Interviewer: The target is the bacterial small ribosomal subunit protein bS20.

Target sequence: MANHKSALKRARQNEVRRIRNKASKTRIKSILKDIQTAVDEKSSETATEQLNIAKSAIDRAAKKGVIHKRYASRKISRLSKLVNRIAA

Starting nanobody, numbered sequentially along the chain: QVQLQESGGGLVQAGGSLRLSCTASGRTSPIFTMGWFRQAPGKEREFVATVRLRDGSTDYADSVKGRFTISRDNAKNTVYLQMNSLKPEDTAVYYCAASFRLSARDPEDVPYWGQGTQVTVSS

Predicted complex (target, then binder):
């Protein structure tokens, strides 16, 4: 059983990680909303730029372990397909 | 690269008005949003207002709604912040911001900043 100091240190570290993960996911959700807005307006240039920003944020989140790498890869693929549909 | 030049700051008594200007130069594509953040002494830089350059849509911090108006002049690559009913709490350095995002409330989403212009509101 961990002593009192070790348990408190672990609890603080877990809380810092939880806050950081939530902030990363919230930012990703915001960028996805920008993509959807651009898609709804049928603005291919805008959608492509927001997609590039999303790819960077999703890849960074995967590198930090916020989201699983396989999920990140699939999400980027789905978003790319969505954006590509309005380019035609 | 994009350069942003602010002007219009100064000293004003509470209840007064100021108009800030920010002109963008250099390579501006794909900047989709321009606006203003501010930083009071000892505080973090905070969102004030943005305007989408394409359609003129605006976004305001709750603390300035109804008092501040952001607008754009695309022919001059300029955005303006009309600040009315100024309060001592509005005292800060105001920074022009330009972003690739459609929504840019977070400083992390702002790749380009102006040098800042001081606004001081005395009581």
């Amino acid at each position: 059983m961990a002593n009192h100091k070790s348990a408190l240190k672990r609890a603080r570290q877990n809380e810092v990680r939880r806050i950081r993960n939530k902030a990363s996911k919230t930012r990703i959700k915001s960028i996805l909303k920008d993509i959807q807005t651009a898609v709804d307006e049928k603005s291919s240039e805008t959608a492509t730029e927001q997609l590039n920003i999303a790819k960077s944020a999703i890849d960074r989140a995967a590198k930090k372990g916020v989201i699983h790498k396989r999920y990140a890869s699939r999400k980027i693929s789905r978003l790319s397909k969505l954006v590509n549909r309005i380019a035609a | 690269q994009v350069q942003l030049q602010e002007s219009g700051g100064g000293l004003v008594q509470a209840g007064g008005s100021l108009r800030l200007s920010c002109t963008a130069s250099g390579r501006t594509s794909p900047i989709f949003t321009m606006g203003w953040f501010r930083q009071a002494p000892g505080k973090e830089r905070e969102f004030v207002a943005t305007v989408r350059l394409r359609d003129g849509s605006t976004d305001y911090a709750d603390s300035v709604k109804g008092r501040f108006t952001i607008s754009r002049d695309n022919a001059k690559n300029t955005v303006y912040l009309q600040m009315n009913s100024l309060k001592p709490e509005d005292t800060a350095v105001y920074y022009c911001a330009a972003s690739f995002r459609l929504s840019a409330r977070d400083p992390e989403d702002v790749p380009y900043w102006g040098q800042g212009t001081q606004v001081t509101v005395s009581s």

Designer: All structures and effects on binding here are computed by a prediction model, not measured in a laboratory.

Interviewer: The first design is P30A+R54S. Binder P30, in CDR1, rests against target E49, and R54, in CDR2, hydrogen-bonds to target S43. What happens?

Designer: Predicted affinity is essentially unchanged. The binder shifts, with A30 meeting target E45 and T46, and S54 hydrogen-bonding to target E41. The new contacts may simply offset the lost ones. The starting nanobody remains the current lead.

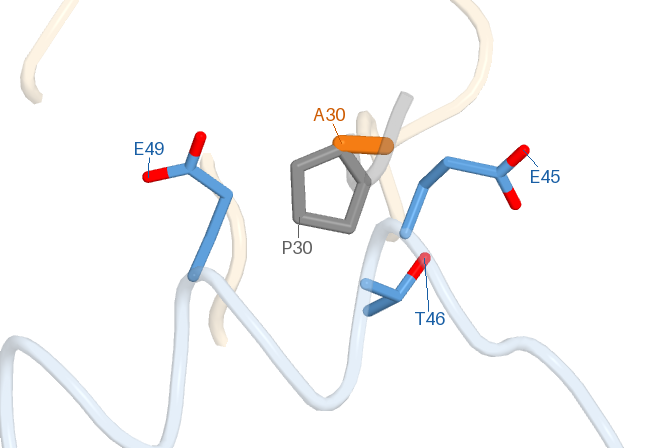
P30A near target E45, T46 and E49, with the old binder overlaid on the new pose; in close-ups, old side chains are gray, new ones orange and target residues blue. Throughout, dashed lines are the polar contacts of just the one model drawn; some don't hold up in repeat predictions, and the text doesn't count them.

Interviewer: Next is D55G+D109S. Binder D55 sits near the similarly charged target E41, while D109, in CDR3, forms a salt bridge with target R27.

Designer: The pair is expected to hurt badly, and no reliable binding pose emerges. Losing the bridge may outweigh any relief from repulsion, or glycine may loosen CDR2.

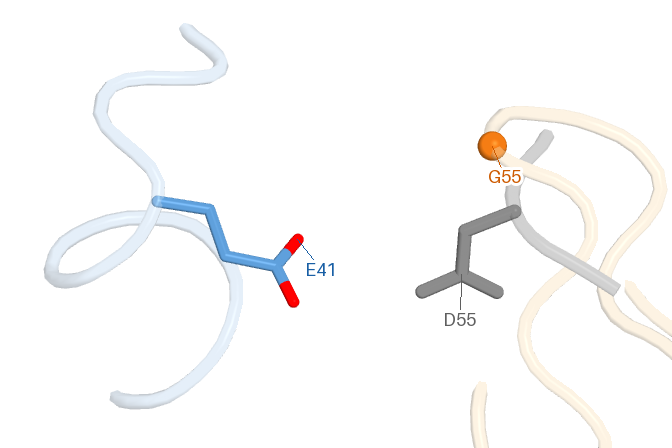
D55G beside target E41.

Interviewer: What about P30A+L102Y? The proline touches target E49, and L102, in CDR3, lies against target D34, T37 and T46.

Designer: Predicted affinity decreases. A30 moves to target E45 and T46. Y102 keeps the backbone hydrogen bond to target D34 but loses the leucine's packing, and binder R52 loses its salt bridge to target E41. The larger ring may fit poorly in these surroundings.

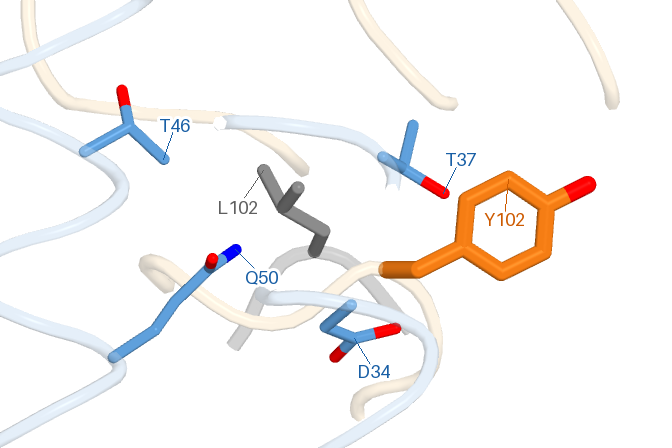
L102Y with target D34, T37, T46 and Q50.

Interviewer: In R52T+R101K, binder R52 starts out paired with target E41. R101, in CDR3, bridges to target D34, hydrogen-bonds to S30 and leans on I31 and I53.

Designer: Predicted affinity decreases sharply, with no dependable pose. Threonine removes a charge, and lysine lacks arginine's broad, flat hydrogen-bonding group. Either could be responsible.

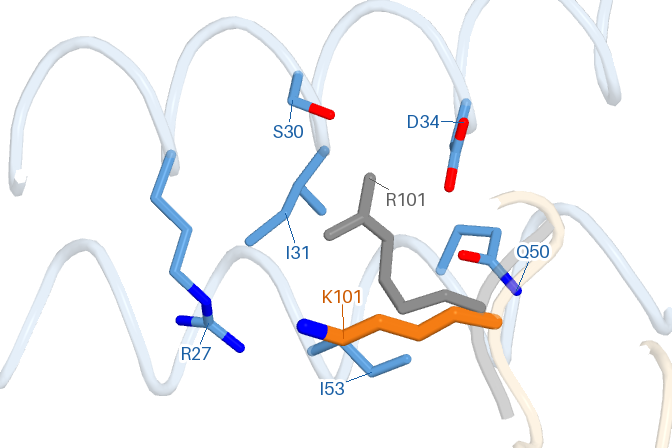
R101K, overlaid on the earlier pose, with target R27, S30, I31, D34, Q50 and I53.

Interviewer: R101H+D109Q changes the binder's partners for target D34 and target R27. How does it fare?

Designer: It is expected to hurt greatly, and the model cannot place the binder with confidence. Histidine is shorter and mostly neutral, and glutamine is uncharged, so both salt bridges probably go.

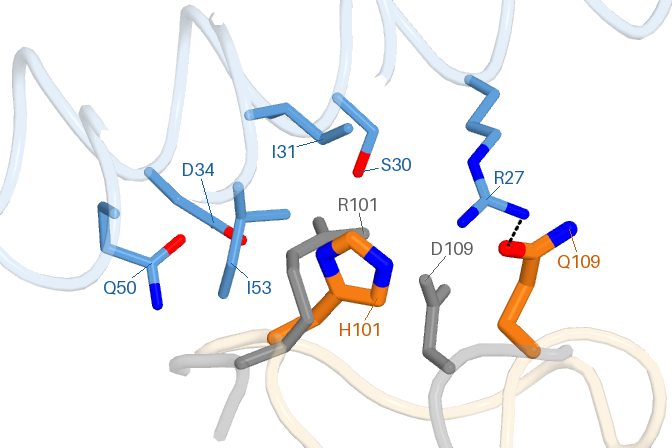
R101H+D109Q with target R27, S30, I31, D34, Q50 and I53.

Interviewer: Then F32H+S103R. Binder F32, in CDR1, touches target T46 and E49, and S103, in CDR3, bonds to target D34 through its backbone.

Designer: Predicted affinity increases greatly, making this the current lead. H32 stays against target T46 and adds a hydrogen bond to E49. R103 adds a salt bridge to target D34 and a hydrogen bond to T37. Elsewhere, binder R54 pairs with target E41, and binder E108 with target R27. Polar and positive groups plausibly suit this acidic surface, though the two edits aren't separated here.

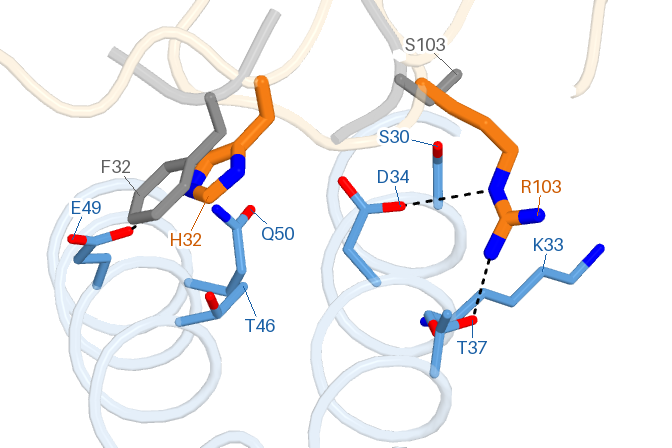
F32H+S103R with target S30, K33, D34, T37, T46, E49 and Q50.

Interviewer: What does P30A+L102Y do on this background? Binder P30 touches target E49, and L102 nestles among target D34, T37, T46 and Q50.

Designer: It is expected to hurt severely. With no trustworthy pose, I can only suggest that tyrosine crowds a space that leucine fits.

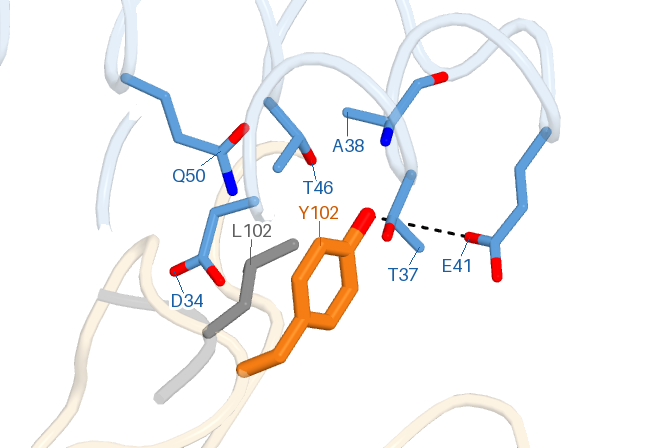
L102Y among target D34, T37, A38, E41, T46 and Q50.

Interviewer: And R52I+L102Y, replacing that same leucine along with the binder arginine that bridges to target E41?

Designer: There is a large decrease in predicted affinity, and the binder's placement is uncertain. Isoleucine cannot pair with glutamate, which may compound any crowding from tyrosine.

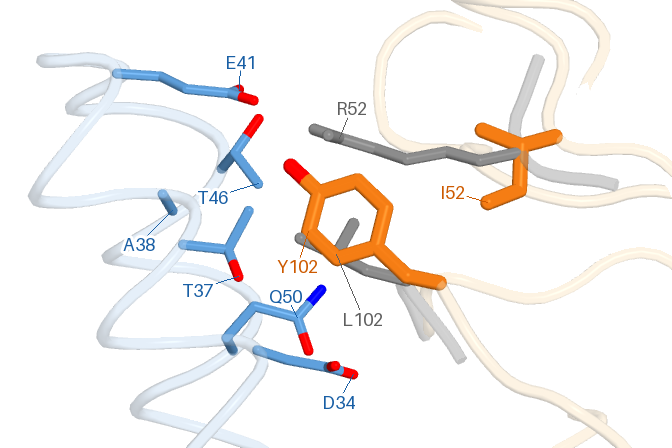
R52I+L102Y with target D34, T37, A38, E41, T46 and Q50.

Interviewer: R54S+L102Y instead combines the edit at that leucine with one at binder R54, which now lies against target E41 and bridges to it.

Designer: Predicted affinity decreases steeply. S54 makes no lasting contact, Y102 touches target D34 and T37 but not T46 or Q50, and binder H32 loses its bond to target E49. The ring may disturb its CDR1 neighbor, while serine gives up the salt bridge.

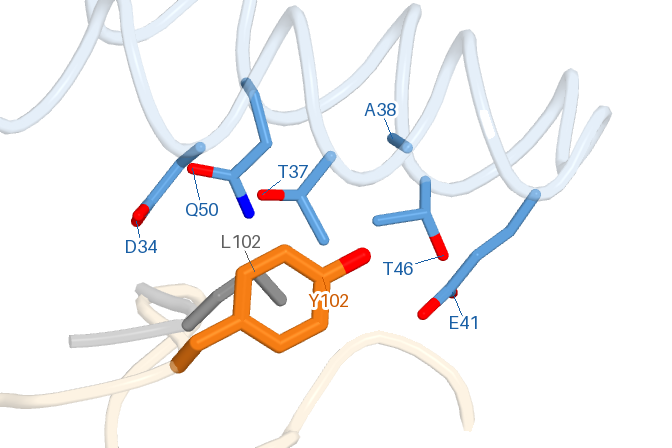
L102Y near target D34, T37, A38, E41, T46 and Q50.

Interviewer: How about D55E+R101Y? Binder D55 is close to target E41, and R101 engages target S30, I31, D34 and I53.

Designer: This is expected to hurt a great deal, and no convincing pose appears. Glutamate retains the repelling charge, and tyrosine cannot form a salt bridge with target D34.

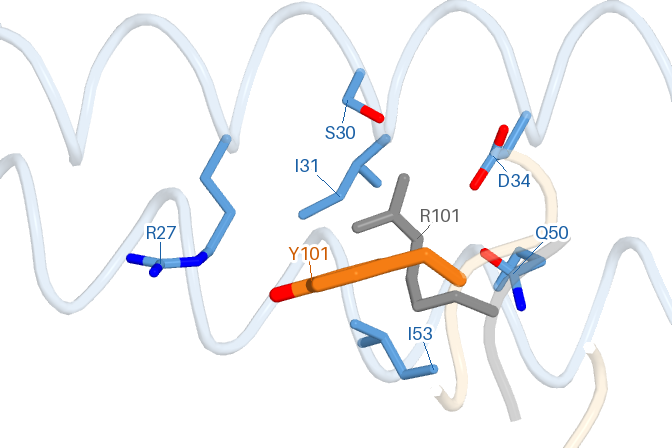
R101Y with target R27, S30, I31, D34, Q50 and I53.

Interviewer: R52N+D109W alters the binder arginine paired with target E41 and the aspartate paired with target R27.

Designer: Predicted affinity decreases heavily, leaving the pose unresolved. Tryptophan can stack on arginine in principle, but both replacements are neutral, so lost charge pairing is a likely cause.

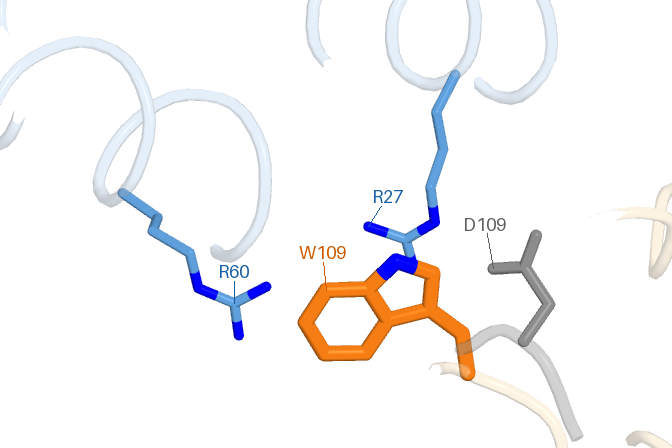
D109W, overlaid on the earlier pose, with target R27 and R60.

Interviewer: Consider F100Y+R101E. Binder F100 bonds to target Q50 through its backbone, and R101 holds target S30 and D34.

Designer: The combination is expected to hurt substantially, with no credible pose. Tyrosine could keep a backbone bond, so I suspect the charge reversal, which would set glutamate against target D34. That edit isn't tested alone.

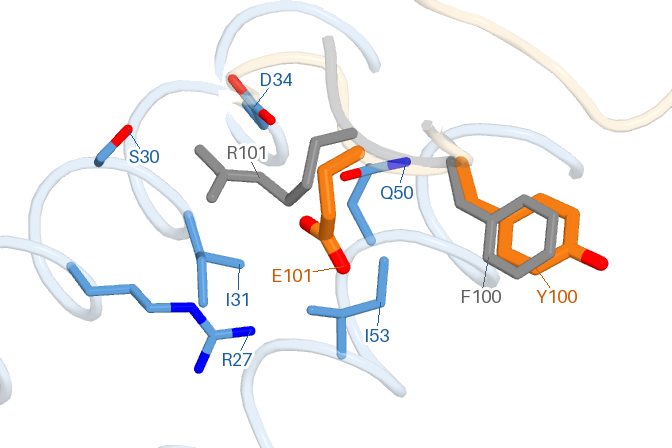
F100Y+R101E, overlaid on the earlier pose, with target R27, S30, I31, D34, Q50 and I53.

Interviewer: What of P30A+R103S? Binder P30 rests on target E49, while R103 bridges to target D34 and bonds to T37.

Designer: Predicted affinity holds about level, so the current lead stays. A30 has no persistent contact, and S103 still hydrogen-bonds to target D34. The arginine's extra contacts seem dispensable, hinting that histidine at binder position 32 mattered more to the earlier gain.

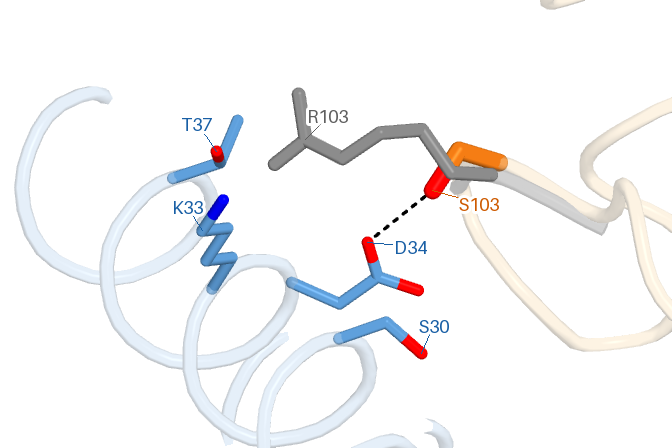
R103S with target S30, K33, D34 and T37.

Interviewer: Now H32A+L102Y. Binder H32 touches target T46 and bonds to E49, and L102 contacts target D34, T37, T46 and Q50.

Designer: This is expected to help, and it becomes the current lead. A32 only grazes target T46, while Y102 lies along target D34, T37 and A38. CDR1 gains contacts too: binder R27 bridges to target E49, and binder S29 and P30 meet target E45. Every earlier tyrosine design had a ring at binder position 32, so alanine may make room for the loops to settle differently. That would make the benefit a property of the pair.

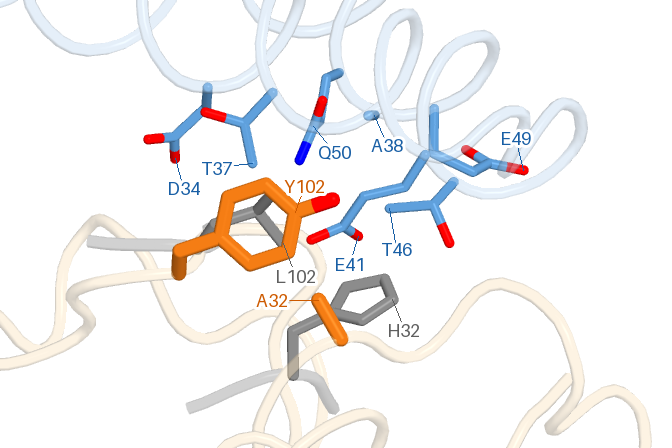
H32A+L102Y with target D34, T37, A38, E41, T46, E49 and Q50.

Interviewer: Y102L+R103S follows. Binder Y102 covers target D34, T37 and A38, and R103 now only brushes target D34.

Designer: Predicted affinity decreases sharply. Leucine returns to target T46 and Q50, S103 hardly makes contact, and CDR1 loses its salt bridge to target E49 and its packing on E45. Since R103S was tolerated earlier, leucine alongside A32 is the likelier problem, though the background differs.

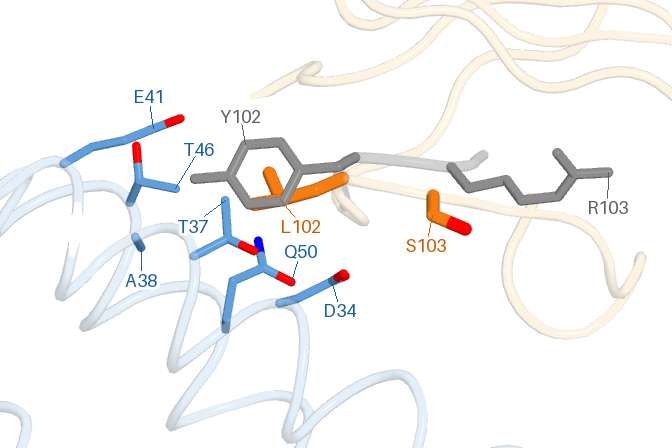
Y102L+R103S with target D34, T37, A38, E41, T46 and Q50.

Interviewer: In R27K+E108Y, the binder's own R27 starts out bridged to target E49, and binder E108 to the target's R27.

Designer: It is expected neither to help nor to hurt, and the current lead stands. Binder K27 finds no stable partner, while Y108 lies against target R27. These bridges may contribute little, or the ring's packing may compensate.

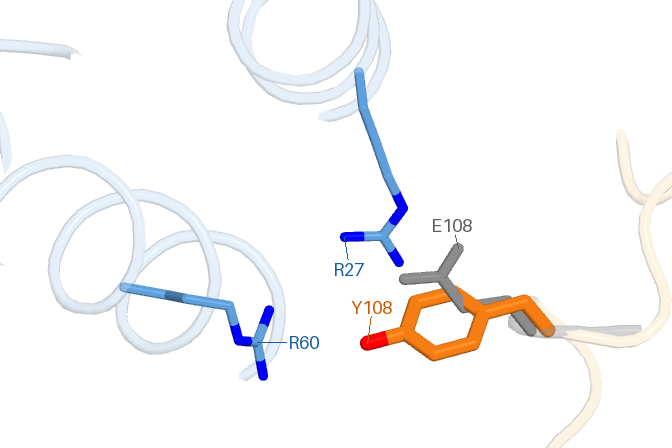
E108Y with target R27 and R60.

Interviewer: What about R27E+Y102N, changing the binder arginine that pairs with target E49 and the tyrosine along target D34, T37 and A38?

Designer: Predicted affinity stays much the same, so neither edit is kept. Binder E27 makes no regular contact, and N102 retains its backbone bond and packing with target D34. The ring is apparently not essential. The contacts don't explain why asparagine is tolerated where leucine seems not to be.

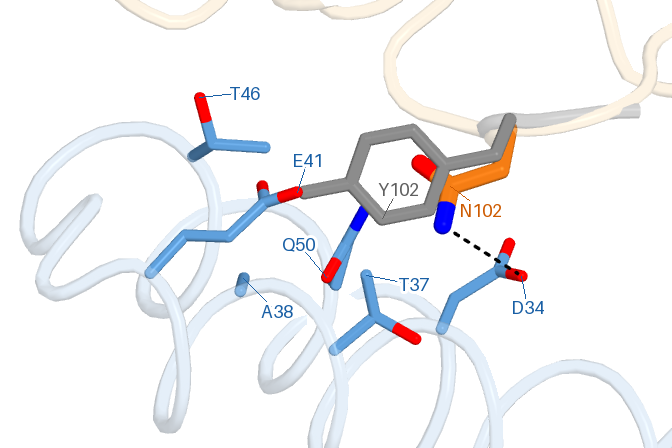
Y102N with target D34, T37, A38, E41, T46 and Q50.

Interviewer: Take R54Y+R101K. Binder R54 bridges to target E41 and bonds to its backbone and to S43. R101 engages target S30, I31 and D34.

Designer: A large decrease in affinity is predicted. Y54 merely rests on target E41. K101 keeps the salt bridge to target D34 and a bond to S30, but loses the S30 backbone bond and the I31 contact. Arginine's reach and branched bonding probably matter at one or both sites.

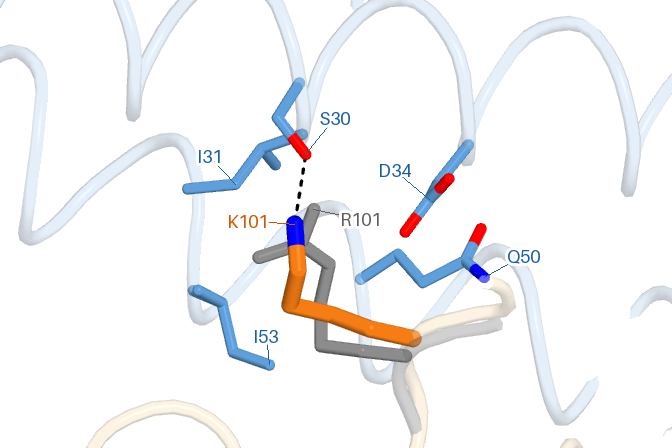
R101K with target S30, I31, D34, Q50 and I53.

Interviewer: And R54F+R101Y, at the same binder arginines, one holding target E41 and S43, the other S30, I31 and D34?

Designer: It is expected to hurt severely, and the model settles on no reliable pose. Neutral rings presumably cannot replace the charge pairing with target E41 and D34.

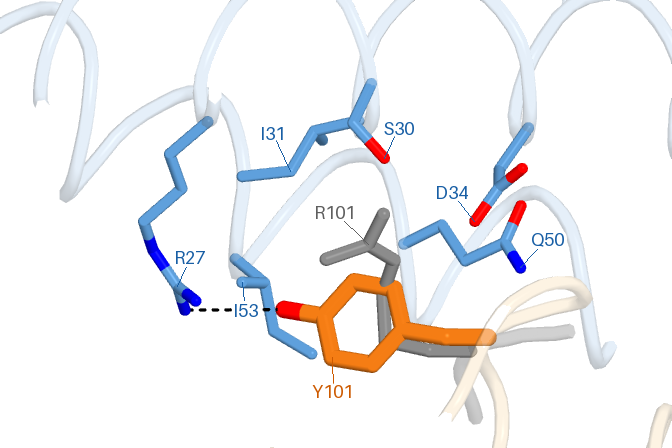
R101Y beside target R27, S30, I31, D34, Q50 and I53.

Interviewer: Which design comes out best overall?

Designer: The one carrying F32A+L102Y+S103R relative to the start, reached through F32H+S103R and then H32A+L102Y. Its predicted affinity is far higher than the starting nanobody's, and its interface is modelled with confidence.

Final sequence: QVQLQESGGGLVQAGGSLRLSCTASGRTSPIATMGWFRQAPGKEREFVATVRLRDGSTDYADSVKGRFTISRDNAKNTVYLQMNSLKPEDTAVYYCAASFRYRARDPEDVPYWGQGTQVTVSS

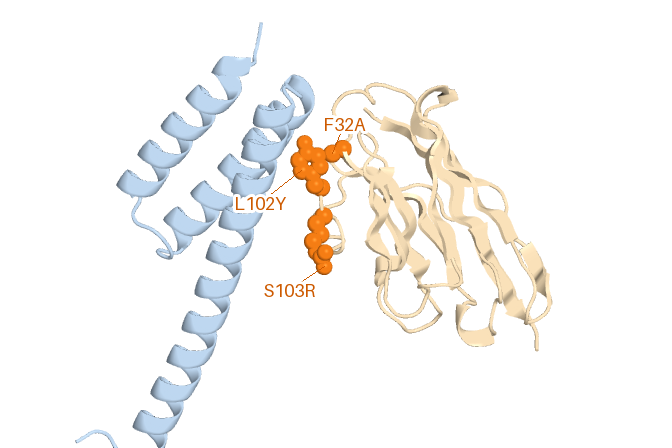
The whole final complex, with the target pale blue, the binder pale orange and side chains that differ from the start as orange spheres.

Interviewer: So what does this target want from a binder?

Designer: The predictions favor charge matching along its helices. Arginine at binder 101 serves target S30, I31 and D34, arginine at 54 serves target E41 and S43, and aspartate at 109 pairs with target R27. Every design replacing R101, D109 or R52 fares much worse, though always with a second edit, and R52 is not among the final contacts.

Binder F100 supplies packing on target E49 and I53 and a backbone bond to Q50, while binder S29 and P30 meet the target around E45 and T46. Position 102 bonds through its backbone to target D34, and its side chain is best chosen together with position 32: the predictions favor leucine with histidine or, better, tyrosine with alanine. Binder positions 27, 103 and 108 appear more forgiving.

They disfavor rings at both 32 and 102, leucine at 102 alongside alanine at 32, and giving up the arginines that face target D34 and E41, even for lysine at 101.